Nanobody design against bacterial Immunity protein 10

Target, Immunity protein 10: MAKVNFKANVSHASKNSKDNYYMVGFANDKYDVDNYILFQKPITLRTDDDPDADINGLYAECNGDQCYNQVKKIIMTNGKFEIEVSDSLITVDISNIKLNKRIIGYMKEIFGDLLELKLTKEIVNKA

Starting nanobody, numbered sequentially along the chain: DVQLQASGGGSVQAGGSLRLSCVASQNIISGGVAGWYRQVPGSQRERVALITFVGINYAGSVEGRFTISRDNAKNSIYLQMNNLKPEDSAVYYCRATFRGGYWGQGTQVTVSS

In silico complex, binder last:
């Protein structure tokens, strides 16, 4: 993946049991999507063997550049979402995104131990 | 082994309609980003219509005339093209990004005056 920095104005998090995936993502705009990052992970392991890809792993895509199982670490703060992938760093300004329990829950499900949350008590205490 | 096969192109007079289909050999279109791009010789491939995780996006030049849809049960993506113009003439390519990045081989659309 290329080194990318952008500001997100929309977010998405979902579980699709019919199609067997969790998905989270950020995009710059909902009508004119020039910059985005998305992540997908199977809810249950697939037995469909494709020898050229690990379809049971963590899928990541940023602006058309894709990878499987190459995300090393994700750090989320109050206004930043930082992704270490291979030898690259992707930084998303999420200061316009309202983080809620649903988004955080899906991130924990998808990223597991790769996710480091560095949220201040201000966000946690904001009711 | 995983393939996207685009079809439904052809020649039509201005004002006419065409429906493009893109069929996947496996379930690769149910999530992620799926859609259609087009290319005229000598130009970069341009975005036409995408189903994304935040919504459906159309290029401004086709908004109101083209409709994209996805049928997950048939592993298919469609592009209904109405009120076609000569400027819509191009090779149309489908793309799907669920479980990987895939391109179709393209289908030619030719709109004459």
């Amino acid at each position: 993946m290329a080194k990318v920095n952008f500001k997100a104005n929309v977010s998405h998090a979902s579980k699709n049991s019919k199609d067997n995936y969790y998905m989270v993502g950020f995009a710059n705009d909902k009508y004119d999507v020039d910059n985005y990052i998305l992540f997908q992970k199977p809810i249950t392991l697939r037995t469909d063997d494709d020898p050229d890809a690990d379809i049971n792993g963590l899928y990541a895509e940023c602006n058309g550049d894709q990878c499987y199982n190459q995300v090393k670490k994700i750090i989320m703060t109050n206004g930043k979402f930082e992704i270490e992938v291979s030898d690259s760093l992707i930084t998303v300004d999420i200061s316009n995104i309202k983080l809620n329990k649903r988004i955080i829950g899906y991130m924990k499900e998808i990223f597991g131990d790769l996710l480091e949350l560095k949220l201040t008590k201000e966000i946690v205490n904001k009711a | 082994d995983v393939q996207l096969q685009a079809s439904g192109g052809g020649s039509v007079q201005a004002g006419g309609s065409l429906r493009l289909s893109c069929v996947a050999s496996q379930n690769i279109i149910s999530g992620g980003v799926a859609g259609w791009y087009r290319q005229v010789p000598g130009s970069q491939r341009e975005r036409v219509a995408l189903i994304t995780f935040v919504g459906i996006n159309y290029a401004g030049s086709v908004e109101g005339r083209f409709t994209i849809s996805r049928d997950n049960a048939k592993n298919s993506i469609y592009l209904q093209m109405n009120n076609l113009k000569p400027e819509d003439s191009a090779v149309y390519y489908c793309r799907a990004t669920f479980r990987g990045g895939y391109w179709g081989q393209g289908t030619q659309v030719t709109v004459s005056s």

All structures and binding effects described here were computed rather than measured.

Step 1 was F53L in the binder's CDR2, where phenylalanine lay against target H12, M23, G25, F26, A27, Y36 and L38. Predicted binding deteriorated, and the starting design remained the reference. The variant could not be placed reliably on the target. Leucine is also hydrophobic, but probably covered this stretch of strands less well than a flat ring.

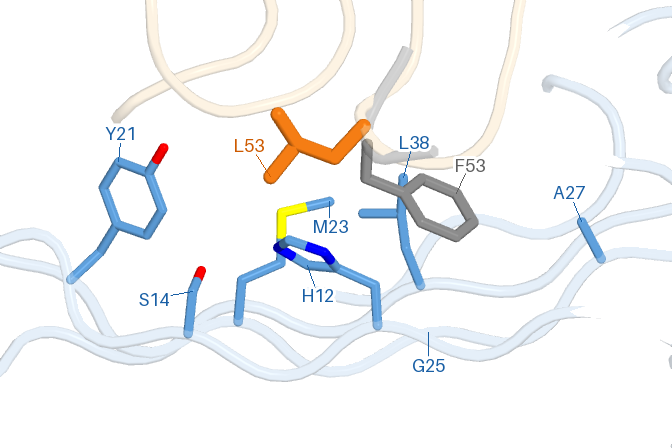
F53L near target H12, M23 and L38, with the old side chain gray, the new one orange and target residues blue. Each close-up shows one of several predicted models, with close polar atoms joined by dashes; the description keeps to bonds found in a majority of the models.

Step 2 was G101K in CDR3, where the glycine backbone hydrogen-bonded to target Q66. The variant's predicted engagement with the target faded, and it was dropped. No dependable binding arrangement emerged. A long side chain may have crowded this close backbone approach.

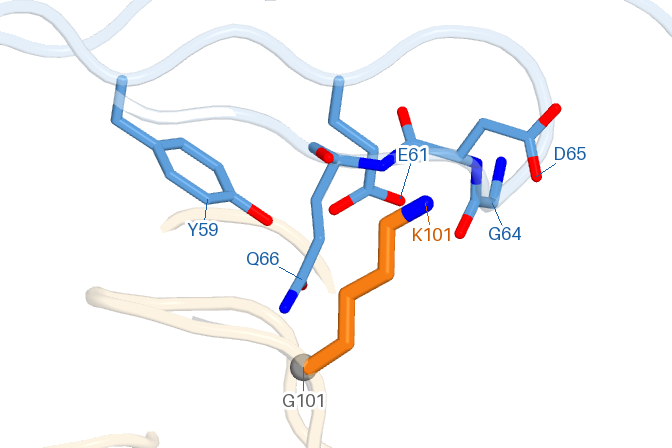
G101K laid onto the earlier design's pose, near target E61 and Q66.

Step 3 was R99F in CDR3, where arginine rested against the like-charged target R46. The predicted outcome was a large gain in binding, and this design became the reference. F99 packed against target Y21, Q40, K41, P42 and R46, and its backbone hydrogen-bonded to Q40. The replacement probably both relieved charge repulsion and supplied a ring suited to the tyrosine and proline surfaces.

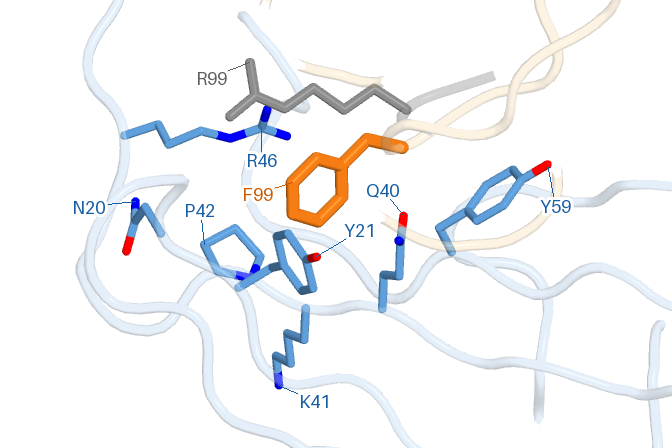
R99F among target Y21, Q40, K41, P42 and R46.

Step 4 was G31K in CDR1, where glycine only grazed target Y21 and M23. The effect on predicted binding was strongly positive, and K31 joined F99 in the reference. Lysine formed a salt bridge with target D19, lay against Y21 and made a backbone hydrogen bond to Q40. Its length likely let it cover the aromatic ring while carrying a positive charge to the aspartate.

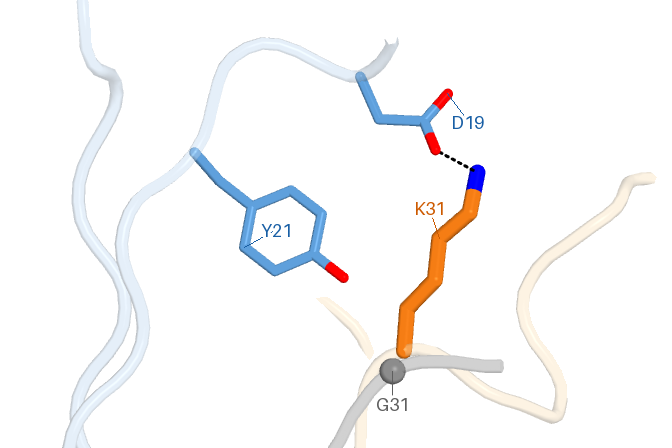
G31K beside target D19 and Y21.

Step 5 was R95S in CDR3, where arginine made a salt bridge with target E61 and hydrogen bonds to Q66 and the G64 backbone. Predicted binding remained comparable, and the reference was kept. Serine made no lasting target contact, so the arginine's bonds apparently added little overall. Exposed polar interactions often barely repay the cost of displacing water.

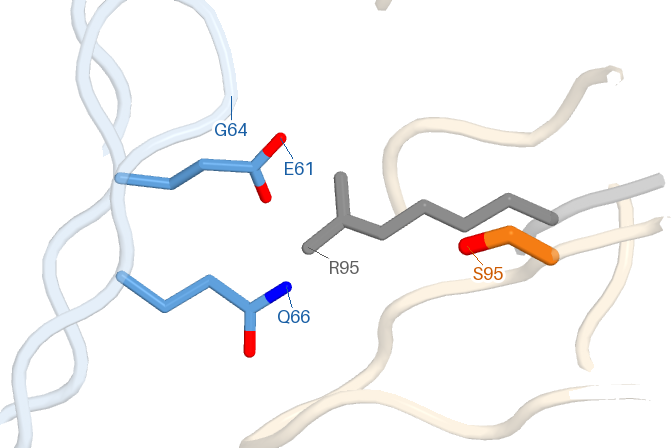
R95S near target E61, G64 and Q66.

Step 6 was F53I, at the CDR2 ring that now touched target H12, G25, F26, Y36, I37 and L38. Modelled engagement fell sharply, and F53 stayed. The complex had no well-defined arrangement. Together with the leucine result, this suggested that the patch needed an aromatic ring's size and shape as well as hydrophobicity.

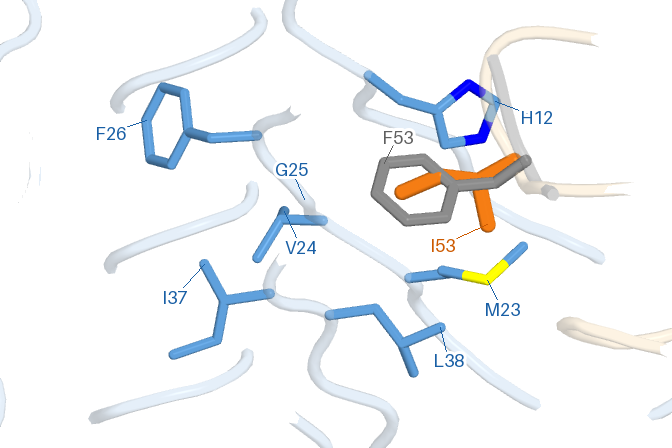
F53I near target H12, G25, F26, I37 and L38.

Step 7 was G32S in CDR1, where glycine lightly brushed target Q40. The computed outcome was a large loss of binding, and the replacement was discarded. Serine likewise only brushed Q40, while binder E63 came near the like-charged target D32. The local contacts did not explain the loss, though the loop may have needed a backbone shape that favors glycine.

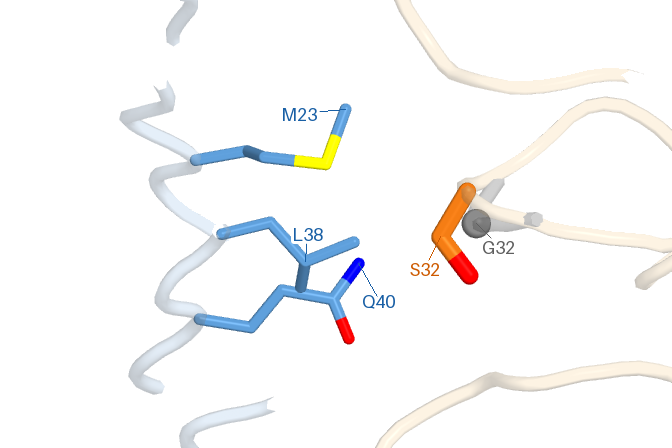
G32S near target M23, L38 and Q40.

Step 8 was F99H, at the CDR3 ring then packed against target Y21, Q40, K41, P42 and Y59. The predicted effect on binding was strongly negative, so F99 was retained. Histidine kept Y21, P42 and the backbone bond to Q40 and added a hydrogen bond to the target N20 backbone, but lost the other packing. The smaller, more polar ring was probably a poorer fit.

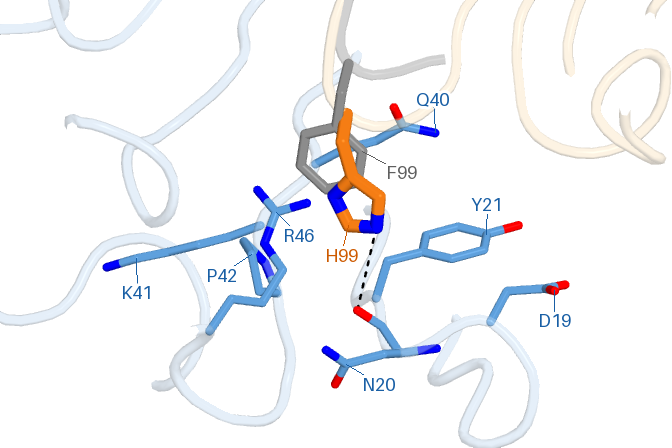
F99H near target N20, Y21, Q40 and P42.

Step 9 was T97F in CDR3, where threonine touched and hydrogen-bonded to target E61. Predicted binding deteriorated, leaving the reference unchanged. Phenylalanine lay against target E61 and G64 without that bond, and binder R95 lost its links to both. A bulky nonpolar ring likely suited the carboxylate less well than a small hydroxyl group.

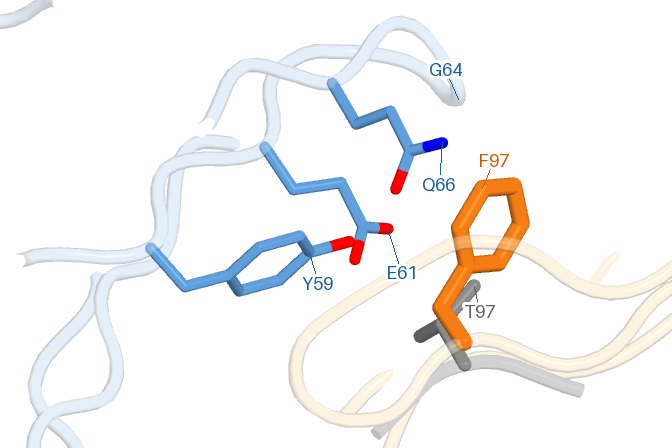
T97F near target Y59, E61 and G64.

Step 10 combined K31N and F99R. The lysine had paired with target D19, and the phenylalanine had covered the patch around target Y21 and P42. Predicted engagement faded markedly, and neither replacement was kept. N31 hydrogen-bonded to target Y21 but lacked the salt bridge, while R99 packed only against Y21 and again sat near target R46. Both changes plausibly hurt, but their shares could not be separated.

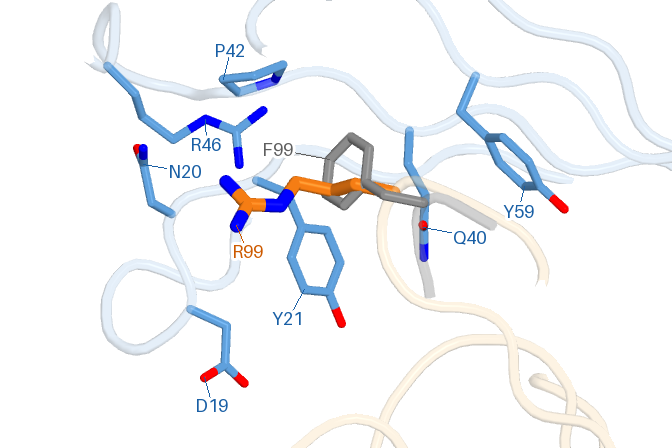
F99R near target Y21, Q40, P42 and R46.

Step 11 was V33P in CDR1, where the binder's valine rested on target Y36. The predicted outcome was a large loss of binding, and valine stayed. No reliable complex was obtained. Proline restricts the backbone and removes its amide hydrogen, which may have distorted this part of the binder.

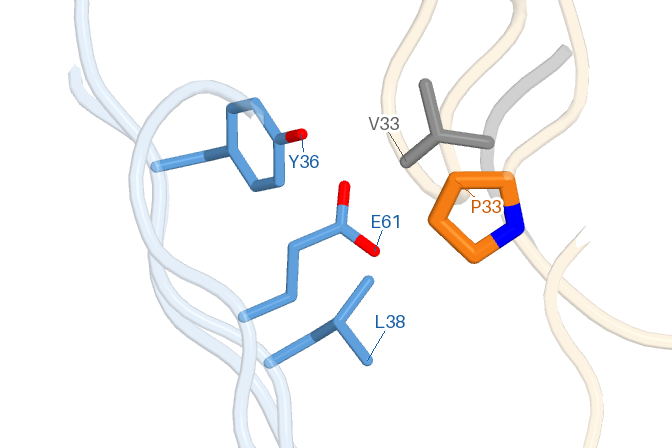
V33P near target Y36, L38 and E61.

Step 12 combined T97S and F98H in CDR3. Threonine had touched and hydrogen-bonded to target E61, and phenylalanine had packed against target Y21 and Q40. The effect on predicted binding was positive, and both replacements entered the reference. S97 preserved the bond to E61, while H98 stayed against Y21 and hydrogen-bonded to Q40. A ring able to pair with glutamine may have helped, but neither replacement was tested alone.

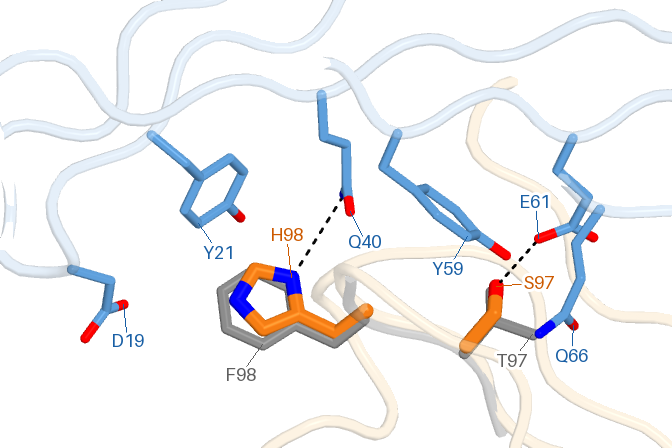
F98H and T97S near target Y21, Q40 and E61.

Step 13 combined V54F and R95S. The CDR2 valine had touched target V10 and V33, and the arginine had bonded to target E61, G64 and Q66. Predicted binding deteriorated sharply, and the pair was dropped. The variant found no convincing position on the target. Since R95S alone had been neutral in an earlier reference, crowding by F54 was the likelier cause, although a joint effect remained possible.

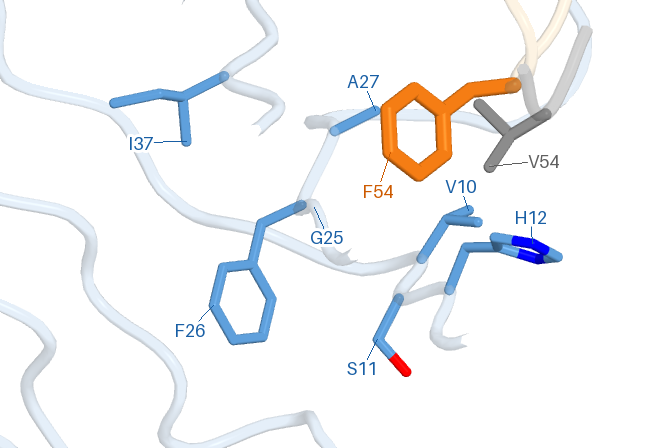
V54F near target V10, H12 and A27.

Step 14 combined G32Y in CDR1 with L50P in CDR2. The glycine had been in marginal contact with target L38 and Q40, and the leucine with target Y36. Computed engagement dropped steeply, and the reference stood. The binding arrangement was uncertain. Tyrosine may have been unsuitable where even serine had fared badly, and proline may have disturbed the binder's backbone, but neither could be singled out.

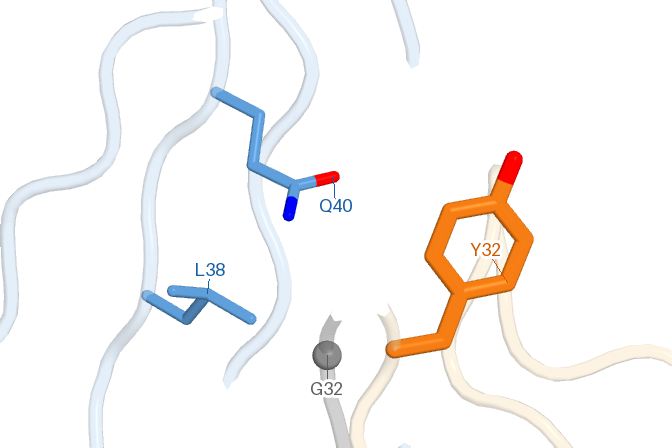
G32Y laid onto the earlier design's pose, near target L38 and Q40.

Step 15 was G55N in CDR2, where glycine skimmed target K30 and V33. The predicted outcome was a loss of binding, and glycine was kept. Asparagine hydrogen-bonded to the target K30 backbone, and binder V54 gained contact with K30. These additions did not account for the loss, which perhaps reflected a preference for glycine in the loop.

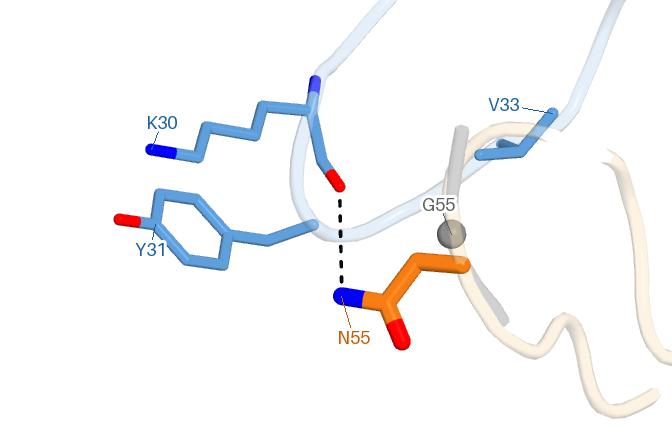
G55N near target K30, Y31 and V33.

Step 16 combined I56V and F99K. The CDR2 isoleucine had lightly touched the target loop from K30 to V33, and the phenylalanine had packed against target Y21, Q40, K41 and P42. The predicted effect on binding was strongly negative, and both were discarded. V56 made backbone hydrogen bonds with target Y31 and V33. K99 bonded to the target D19 and N20 backbones but no longer packed against Q40 or K41. Losing the ring fitted the earlier results at position 99, though the valine's share was unknown.

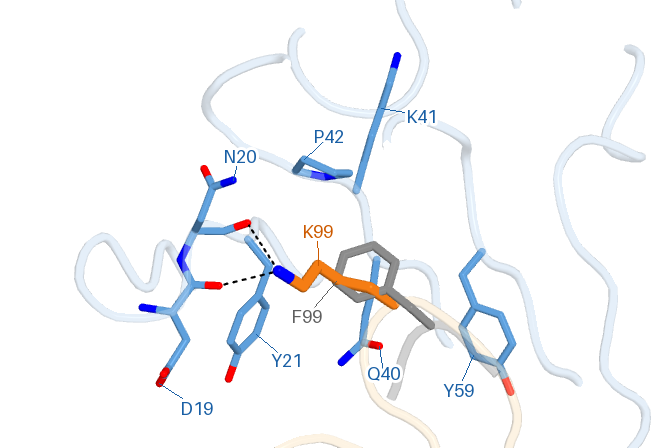
F99K near target D19, N20, Y21 and P42.

Step 17 was N57Q in CDR2, where asparagine hydrogen-bonded to target D32, D34 and the backbone of target V33, which it also packed against. Predicted binding deteriorated, so N57 stayed. Glutamine kept that packing but bonded only to the target D34 backbone. The extra methylene probably carried the amide out of register with this acidic loop.

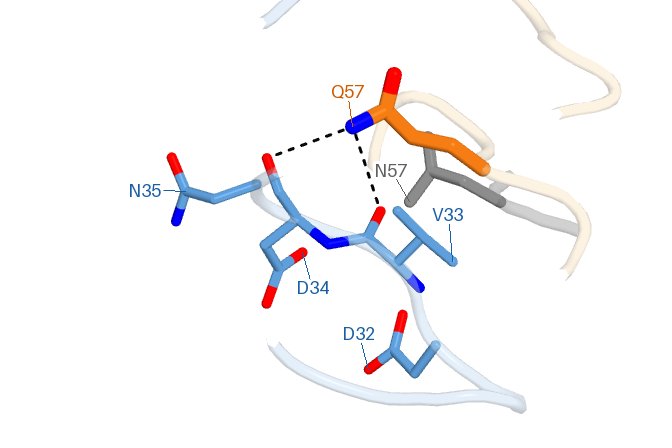
N57Q beside target D32, V33 and D34.

Step 18 was R95P, at the CDR3 arginine bonded to target E61, G64 and Q66. The variant's predicted engagement faded greatly, and it was set aside. It could not be positioned with confidence. Because serine had been tolerated here, proline's constraint on the backbone was a likelier cause than the missing arginine contacts.

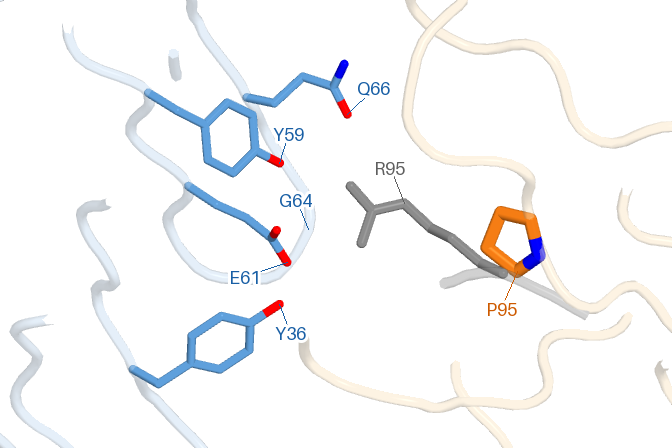
R95P laid onto the earlier design's pose, near target E61, G64 and Q66.

Step 19 was F99R alone, at the ring packed against target Y21, Q40, K41 and P42. The predicted outcome was a large loss of binding, and the reference was unchanged. Arginine kept Y21, P42 and the backbone bond to Q40 and reached the target N20 backbone, but gave up packing on Q40 and K41. No close approach to target R46 appeared this time, suggesting that phenylalanine's packing mattered beyond the relief of repulsion.

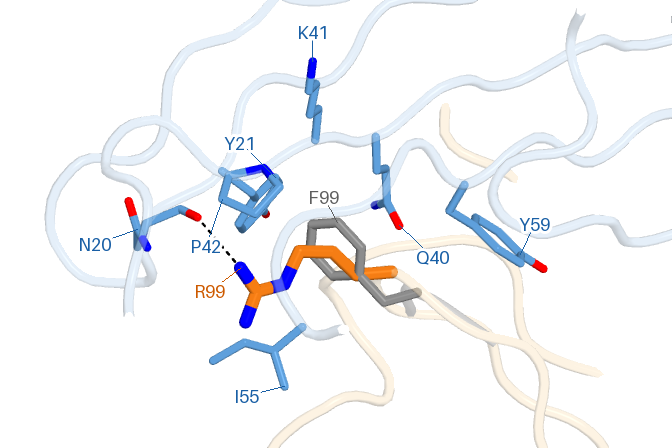
F99R near target N20, Y21, Q40, K41 and P42.

The best design was the reference from step 12, carrying G31K, T97S, F98H and R99F. It was predicted to bind far better than the starting nanobody, with a confidently modelled interface.

Final nanobody: DVQLQASGGGSVQAGGSLRLSCVASQNIISKGVAGWYRQVPGSQRERVALITFVGINYAGSVEGRFTISRDNAKNSIYLQMNNLKPEDSAVYYCRASHFGGYWGQGTQVTVSS

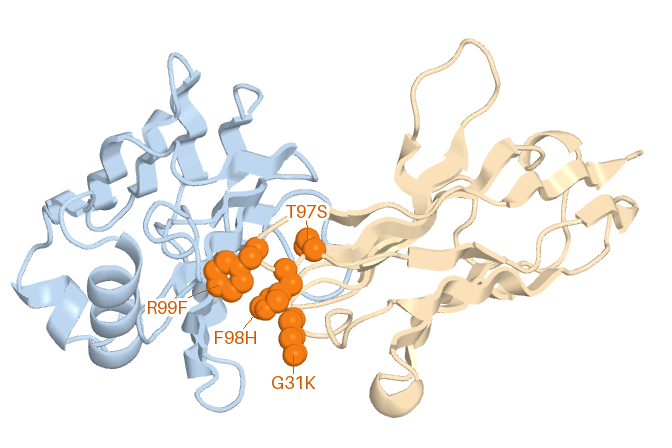
The final complex, with the target pale blue, the binder pale orange and side chains that differ from the start as orange spheres.

Against this target, the predictions favored phenylalanine at binder position 53, over the strands bearing target H12, G25, F26 and L38, and at position 99, against target Y21, Q40, K41 and P42. They also favored a long positive side chain at 31 for target D19, and asparagine at 57 for the target loop from D32 to D34. A small hydroxyl residue at 97 suited target E61, and histidine at 98, introduced together with S97, suited target Y21 and Q40. Binder R95 made polar contacts but could give way to serine with little predicted change.

The predictions disfavored aliphatic replacements at binder position 53, polar or positive side chains at 99, bulk at 97 and probably at 54, and proline at 33 or 95. The side chains tried in place of binder G32, G55 and G101 also lowered predicted binding. An added hydrogen bond was no guarantee of improvement, especially where it came at the expense of a well-fitted ring.